# Mutations at the interface of an antibody Fv with excisionase

The site considered here, on an excisionase from Gammaproteobacteria, poses a problem of mixed chemistry. Its helices and loops place aromatic and aliphatic side chains among amides and charged groups, so a binder must cover nonpolar surface while finding partners for the polar atoms it removes from water.

Target sequence: MNQSELDLNQWVTIQELAKRYRQFSLSQLKHLIWKRREHHGLARCYRIIGKKGYINLNLFTMWMNGELPEQNGATDK

Starting antibody Fv: VH: QVQLQESGPGLVKPSQTLSLTCSFSGFSLSSSSMRAGWIRQPSGKGLEWLAYINYADMKAYNPSLKSRLTISKDTSKNQVSLKITSVTAADTAVYFCARTFYLSFKYWGQGTLVTVSS VL: DIQMTQSTSSLSASVGDRVTITCRASQRISNYVAWYQQKPGKAVKLLIYYTSNLQSGVPSRFSGSGSGTDYTLTISSLQQEDFATYFCQQGNIISYTFGQGTKLEIK

A model of the two together, with the target as the first chain:
Amino acid sequence: MNQSELDLNQWVTIQELAKRYRQFSLSQLKHLIWKRREHHGLARCYRIIGKKGYINLNLFTMWMNGELPEQNGATDK
Amino acid sequence: QVQLQESGPGLVKPSQTLSLTCSFSGFSLSSSSMRAGWIRQPSGKGLEWLAYINYADMKAYNPSLKSRLTISKDTSKNQVSLKITSVTAADTAVYFCARTFYLSFKYWGQGTLVTVSS
Amino acid sequence: DIQMTQSTSSLSASVGDRVTITCRASQRISNYVAWYQQKPGKAVKLLIYYTSNLQSGVPSRFSGSGSGTDYTLTISSLQQEDFATYFCQQGNIISYTFGQGTKLEIK
């Protein structure tokens, strides 16, 4: 189990992620999250709580680097 | 065995666009674990990260160079490419491609020298 | 923008010495810190990732530690093949920053 899934400070809205990291456009992130089930591990990086969607920063960072177990990266050491 | 090989022009004139290509063997760029980047090193100086791309076209760029950099991939050729526009003598360096691992660079190519000279 | 500073650009040591190379981040960072070895004519080699994890195939005399802003690479008993340049590096979701390098020379 990844400790960042339990850390409330790691969960930010998609809007906040785009604000913090201007390299990512909001439309790019929304499109990516909309297709999250097509990307191994990406669905685990995202939660809907109430009416808002949240991305886990550490899990998303790992996903970008291909290091989530779902991405086959768990054995690439 | 994963191997990376850089290919570049050797010599580029100032103000032109520098184009680099990294060819992968032993690893598919369509893999969900695909992740790669570019690093450069001017002669006698340190390492400077330039850009990163993953299989899903999520990209990151060195913020000091961002306006001049474009990273892309061609999965059919198993290649990652970098373009640097408007080059000057400050862009003379050995350019490495590398595969990332835990936000570090595990596999490196041998590097290709690019000289920017009139 | 995060800077990684290796305050020592060159360090002289003898075979058998214990050597410590330090790297300081310009602000507190997560422990995604790596150390690399570079020799002329050789591929750049990852030694340590995530502050303290020894990369496969790297001799156990190499170790890493640190947290917050201060990170170190230690070679417990220097060998002839360890004379090289060493770089620290931090990574986060959008950027990777290297230290300036420390050249380890024979005394």

All structures and binding effects below are computed estimates, and confirming them would take experiments. Binder residues carry the prefix H: (heavy chain) or L: (light chain), and target residues have none. Numbering is sequential along each chain and follows no antibody scheme. Each design is made from and compared with the baseline, the best design up to that point.

## Design 1: L:N92→Y

L:N92, in CDR-L3, has no stable contact with the target. Once L:N92→Y is made, the predicted interaction is greatly strengthened, and this design becomes the baseline.

The tyrosine only grazes Y21. Meanwhile H:Y52 gains a hydrogen bond to N65, H:N54 packs against W63 and H:A56 against H39, while H:N54 and H:Y55 lose hydrogen bonds. The larger ring may alter how the Fv sits, but its own slight contact does not explain the gain.

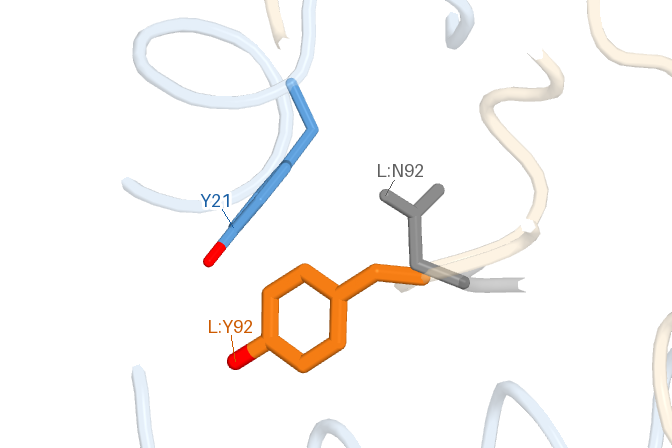
L:N92→Y beside target Y21, with the old side chain in gray, the new one in orange and the target in blue. These views use one predicted model apiece and draw its polar contacts as dashes; the discussion ignores those that don't recur across predictions.

## Design 2: L:I94→M

L:I94, in CDR-L3, lies against F24, T61 and M64. The L:I94→M variant looks like a worse binder than the baseline in the model and is set aside.

Methionine keeps these contacts and also reaches N65, which loses its hydrogen bond with H:Y52. A long, flexible side chain probably fits this largely nonpolar patch less well than a compact, branched one.

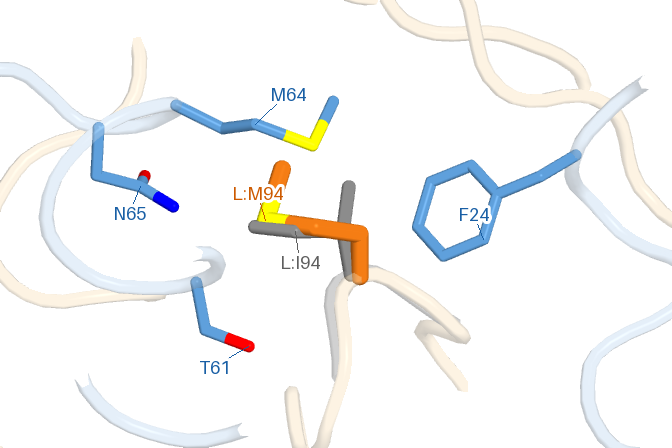
L:I94→M with target F24, T61, M64 and N65.

## Design 3: H:M34→R

H:M34, in CDR-H1, makes no persistent target contact. With H:M34→R, predicted binding comes out much weaker than for the baseline, which stands.

The variant cannot be placed reliably on the target. This position usually faces into the antibody domain, where a buried charge could disturb the support for the loop.

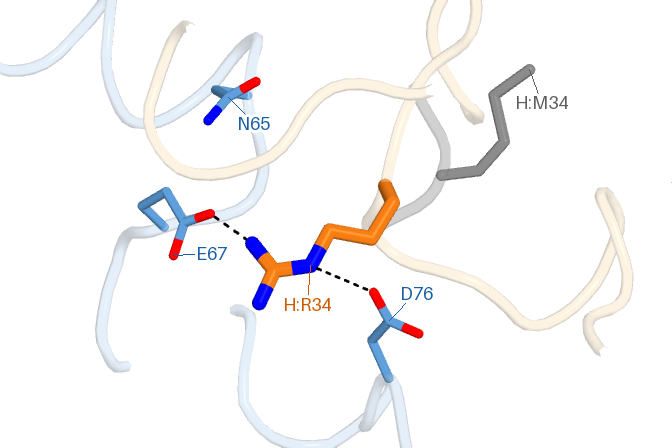
H:M34→R with target N65, E67 and D76.

## Design 4: H:Y107→F and L:S95→N

H:Y107, in CDR-H3, rests against D76, and L:S95, in CDR-L3, brushes Q23. The variant carrying H:Y107→F and L:S95→N is expected to bind far less tightly than the baseline, and neither mutation is kept.

The phenylalanine, which lacks the hydroxyl, packs against K77 instead. The asparagine still only brushes Q23, and the hydrogen bond from H:Y52 to N65 disappears. These modest changes leave the size of the loss unexplained, and either mutation could be responsible.

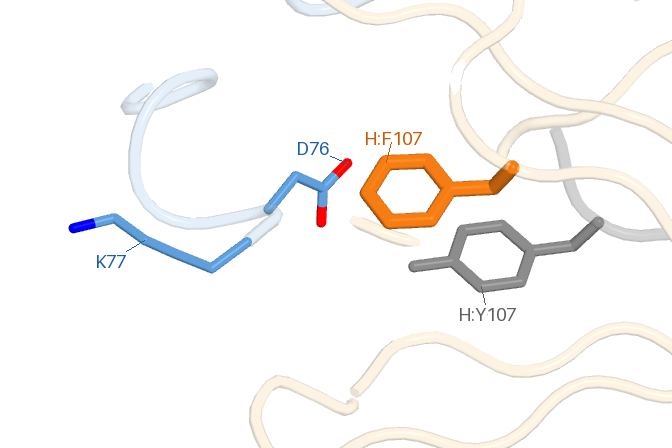
H:Y107→F with target D76 and K77.

## Design 5: H:S32→T

H:S32, in CDR-H1, hydrogen-bonds to Q71 through its backbone and its side chain. Once H:S32→T is made, the modelled interaction is preserved at about the baseline level, and serine stays.

Threonine gives up the bonds to Q71 and lightly touches A74, while H:Y52 loses its bond to N65. These bonds seem dispensable in this setting, perhaps because water can replace them.

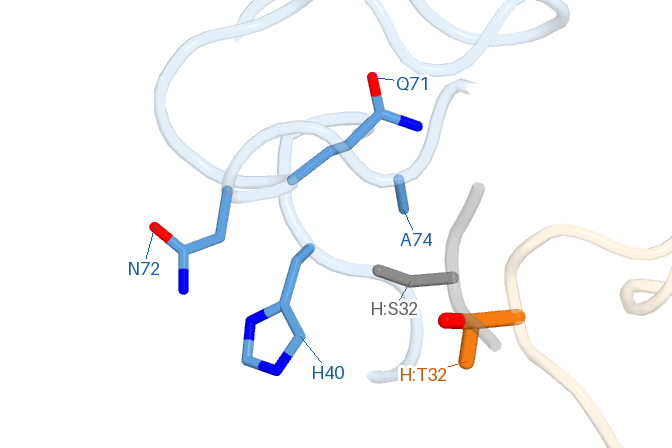
H:S32→T with target H40, Q71, N72 and A74.

## Design 6: L:S95→A

L:S95 has only marginal contact with Q23. The L:S95→A variant is predicted to be a worse binder than the baseline and is dropped.

Alanine touches Q23 just as lightly, and H:S32 loses its bond to the Q71 backbone, a loss tolerated in design 5. The contacts therefore explain little. The serine hydroxyl may instead help to shape CDR-L3.

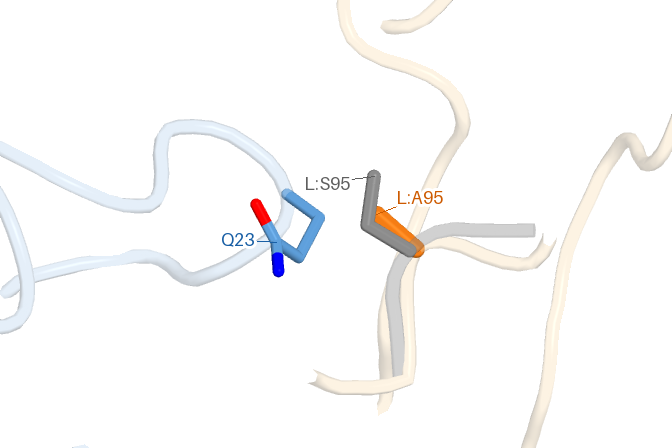
L:S95→A with target Q23.

## Design 7: H:Y55→P and H:K59→L

In CDR-H2, H:Y55 packs against H39 and W63 and hydrogen-bonds to the H40 backbone, while H:K59 lies against Q28. With H:Y55→P and H:K59→L, computed binding comes out much weaker, so the baseline is unchanged.

Leucine retains the Q28 contact, but proline makes no lasting contact of its own. H:S32 and H:Y52 also lose hydrogen bonds, and H:N54 leaves W63. Removing the aromatic ring while constraining the backbone is the likelier cause, although the mutations are not tested separately.

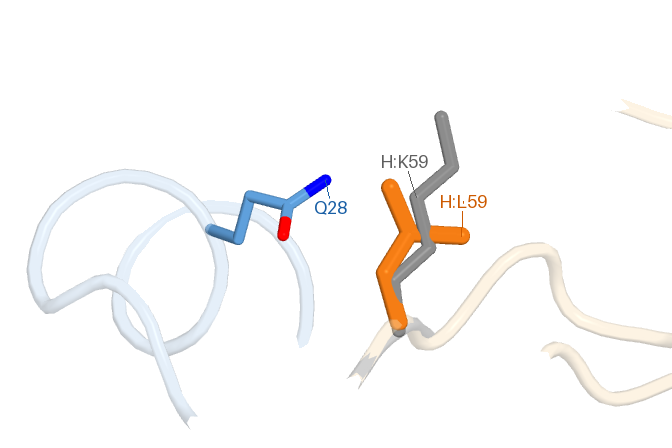
H:K59→L with target Q28.

## Design 8: H:R35→Y and H:Y107→K

H:R35, in CDR-H1, forms salt bridges with E67 and D76, packs against N65 and hydrogen-bonds to its backbone. H:Y107 contacts D76. By prediction, the variant with H:R35→Y and H:Y107→K should bind far less tightly than the baseline, and it is discarded.

No dependable arrangement of the complex emerges. A rigid ring may fit poorly near N65, or lysine may destabilize the base of CDR-H3. The result does not single out any one lost contact.

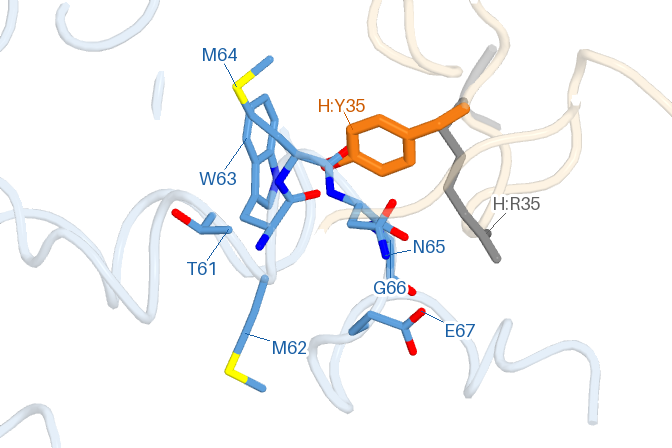
H:R35→Y, superimposed on the baseline pose, with target residues T61 through E67.

## Design 9: L:I93→T

L:I93, in CDR-L3, sits against Y21, F24 and L57, and its backbone hydrogen-bonds to Q23. Once L:I93→T is made, the predicted interaction is severely undermined, and isoleucine is retained.

The position of the variant on the target is uncertain. Threonine is also β-branched but is smaller and polar, which suggests that this hydrophobic patch needs nonpolar bulk.

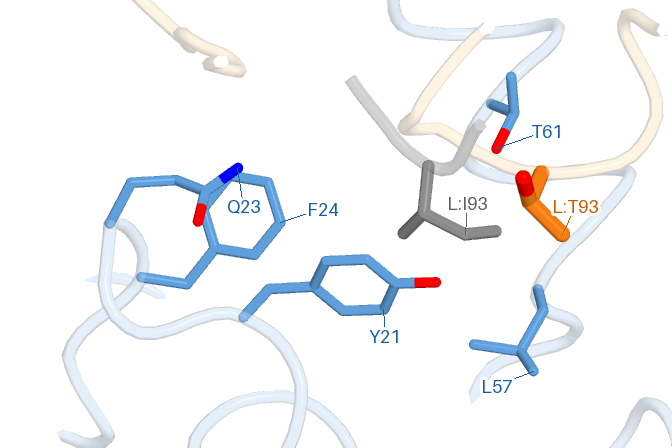
L:I93→T with target Y21, Q23, F24, L57 and T61.

## Design 10: H:S33→D and H:R35→A

In CDR-H1, H:S33 skims G66, Q71 and A74, while H:R35 engages N65 and pairs with E67 and D76. The variant with H:S33→D and H:R35→A looks like a better binder in the model. It becomes the baseline, carrying L:Y92 forward.

Aspartate packs against G66 and Q71. Alanine still contacts N65, without the hydrogen bond or salt bridges. H:S32 now packs against Q71, H:Y55 bonds to H39, and H:N54 replaces H:Y52 in bonding to the M64 backbone, although H:N54 leaves W63 and H:A56 leaves H39. Salt bridges do not always repay the cost of stripping water from their charges, and a small residue may let the loops settle more closely. Neither mutation can be credited alone.

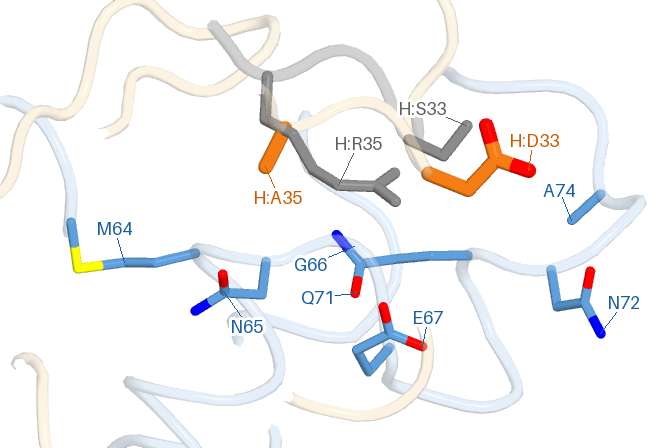
H:S33→D and H:R35→A with target residues including N65, G66, E67 and Q71.

## Design 11: H:N54→A and H:L103→F

H:N54, in CDR-H2, packs against M64 and hydrogen-bonds to its backbone. H:L103, in CDR-H3, contacts T61, M62, N65 and E67. With H:N54→A and H:L103→F, predicted binding comes out much weaker than for the baseline, and both are rejected.

Alanine scarcely reaches M64, and phenylalanine keeps only T61 and M62. The Fv shifts, with H:Y52 taking over the bond to the M64 backbone and H:Y55 losing its bond to H39. The missing amide, the bulkier ring or both may be responsible.

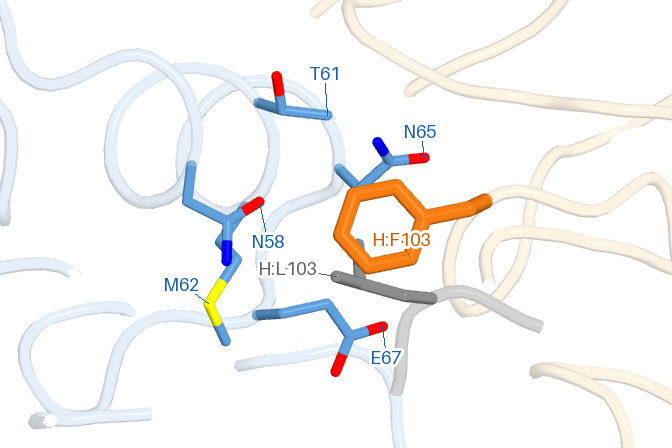
H:L103→F with target N58, T61, M62, N65 and E67.

## Design 12: L:Y92→N

In the current baseline, L:Y92 hydrogen-bonds to Q10, packs against N58 and bonds to it through its own backbone. The L:Y92→N variant, which restores the starting residue, is expected to bind far less tightly, so tyrosine stays.

Asparagine loses these contacts and merely grazes T61. This agrees with design 1 and suggests that, in this pose, the length of the ring and its hydroxyl are needed to reach Q10.

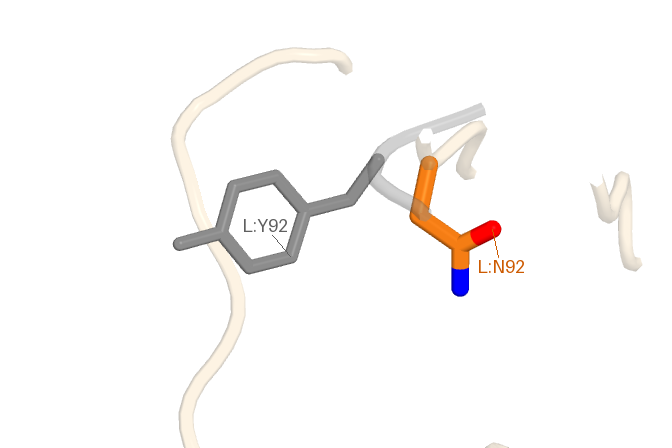
L:Y92→N, with the baseline binder superimposed on the new pose and no target residue near enough to be drawn.

## Design 13: H:T100→P

H:T100, in CDR-H3, lies against N65 and hydrogen-bonds to its backbone. Once H:T100→P is made, the computed interaction is greatly weakened, and the baseline stands.

Proline still touches N65 but has no hydroxyl to form the bond. H:Y52 also loses its hold on N65, and added packing by H:M58, L:I93 and L:I94 does not compensate. Lost polar pairing and a stiffer loop probably both contribute.

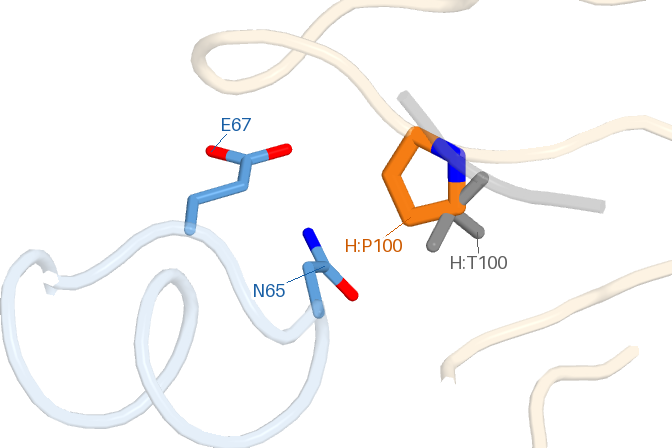
H:T100→P with target N65 and E67.

## Design 14: H:Y61→R and L:Y96→R

H:Y61, in CDR-H2, rests on Q23, while L:Y96, in CDR-L3, packs against N65 and hydrogen-bonds to it. In the model, the variant with H:Y61→R and L:Y96→R looks like a much worse binder than the baseline and is not kept.

H:R61 hardly meets Q23, and L:R96 keeps the bond to N65 without the packing. L:I93 also leaves L57 and N58. Arginine seems able to replace the hydrogen bonding of tyrosine more readily than its packing, though the share of each mutation is unknown.

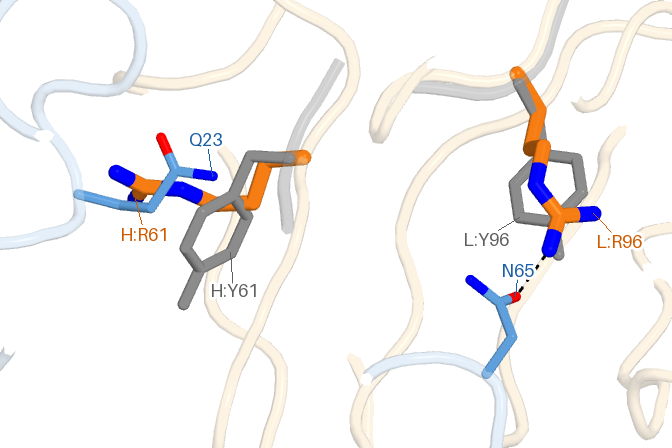
L:Y96→R and H:Y61→R with target Q23 and N65.

## Design 15: H:Y52→F

H:Y52, in CDR-H2, packs against M64 and N65 and hydrogen-bonds to N65. With H:Y52→F, modelled binding comes out weaker than for the baseline, and tyrosine is retained.

Phenylalanine keeps M64 but loses N65, and H:Y55 moves from H39 to the H40 backbone. The hydroxyl therefore appears useful. Because design 5 tolerates loss of the N65 bond, its value may depend on the surrounding residues or lie partly in positioning the loop.

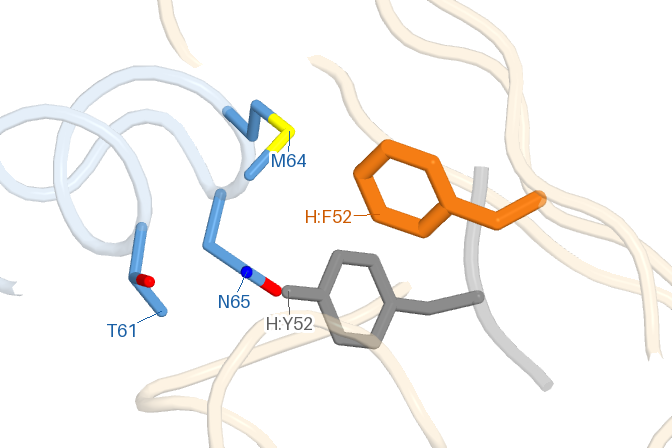
H:Y52→F with target T61, M64 and N65.

## Design 16: H:D33→G and H:N54→W

H:D33 contacts G66 and Q71, and H:N54 packs against M64 and bonds to its backbone. The variant with H:D33→G and H:N54→W is predicted to bind far less tightly than the baseline and is set aside.

Glycine makes only faint contact with N65, while tryptophan spreads across Y21, F24, M64 and N65. The Fv shifts, and H:S32 loses contacts with Q71, as does H:Y52 with M64. The indole may win its packing by displacing its neighbors, and glycine may loosen CDR-H1, but these effects cannot be separated.

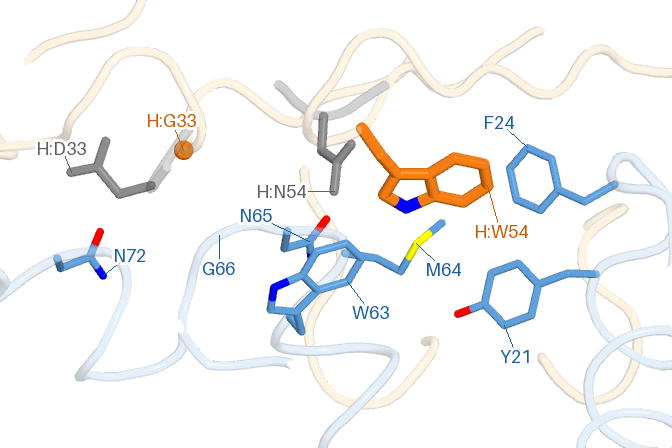
H:N54→W and H:D33→G with target residues including Y21, F24, M64, N65 and G66.

## Final design: L:N92→Y, H:S33→D and H:R35→A

Design 10 is the best overall. It is predicted to bind far better than the starting Fv, and its interface is modelled with confidence.

Final sequence: VH: QVQLQESGPGLVKPSQTLSLTCSFSGFSLSSSDMAAGWIRQPSGKGLEWLAYINYADMKAYNPSLKSRLTISKDTSKNQVSLKITSVTAADTAVYFCARTFYLSFKYWGQGTLVTVSS VL: DIQMTQSTSSLSASVGDRVTITCRASQRISNYVAWYQQKPGKAVKLLIYYTSNLQSGVPSRFSGSGSGTDYTLTISSLQQEDFATYFCQQGYIISYTFGQGTKLEIK

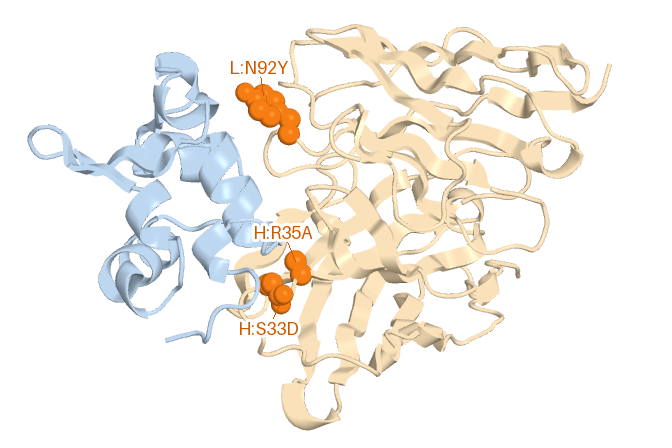
The whole final complex, with the target in pale blue, the binder in pale orange and the side chains that differ from the start as orange spheres.

## What the target wants from a binder

In CDR-L3, the predictions most clearly favor L:Y92, which reaches Q10 and N58 and outperforms asparagine in both backgrounds. They also favor branched hydrophobic residues beside it: L:I93 against L57 and N58, and L:I94 against Y21, F24 and F60.

Around M64 and N65, they favor neutral side chains that both pack and hydrogen-bond. Single mutations support H:Y52 and H:T100, whereas the evidence for H:N54 and L:Y96 comes only from paired mutations. The same limit applies to aromatic H:Y55 against H39 and W63, aliphatic H:L103 against T61 and M62, and the combination of H:D33 with a small H:A35, which shows that the starting salt bridges of H:R35 are not required in the model.

The predictions disfavor a smaller polar residue at L:I93, methionine at L:I94 and proline at H:T100. Designs that add aromatic bulk near M64 and N65 also fare poorly, although each carries another mutation. H:M34 and L:S95 are best preserved despite having little or no target contact, probably because they support the loops that form the interface.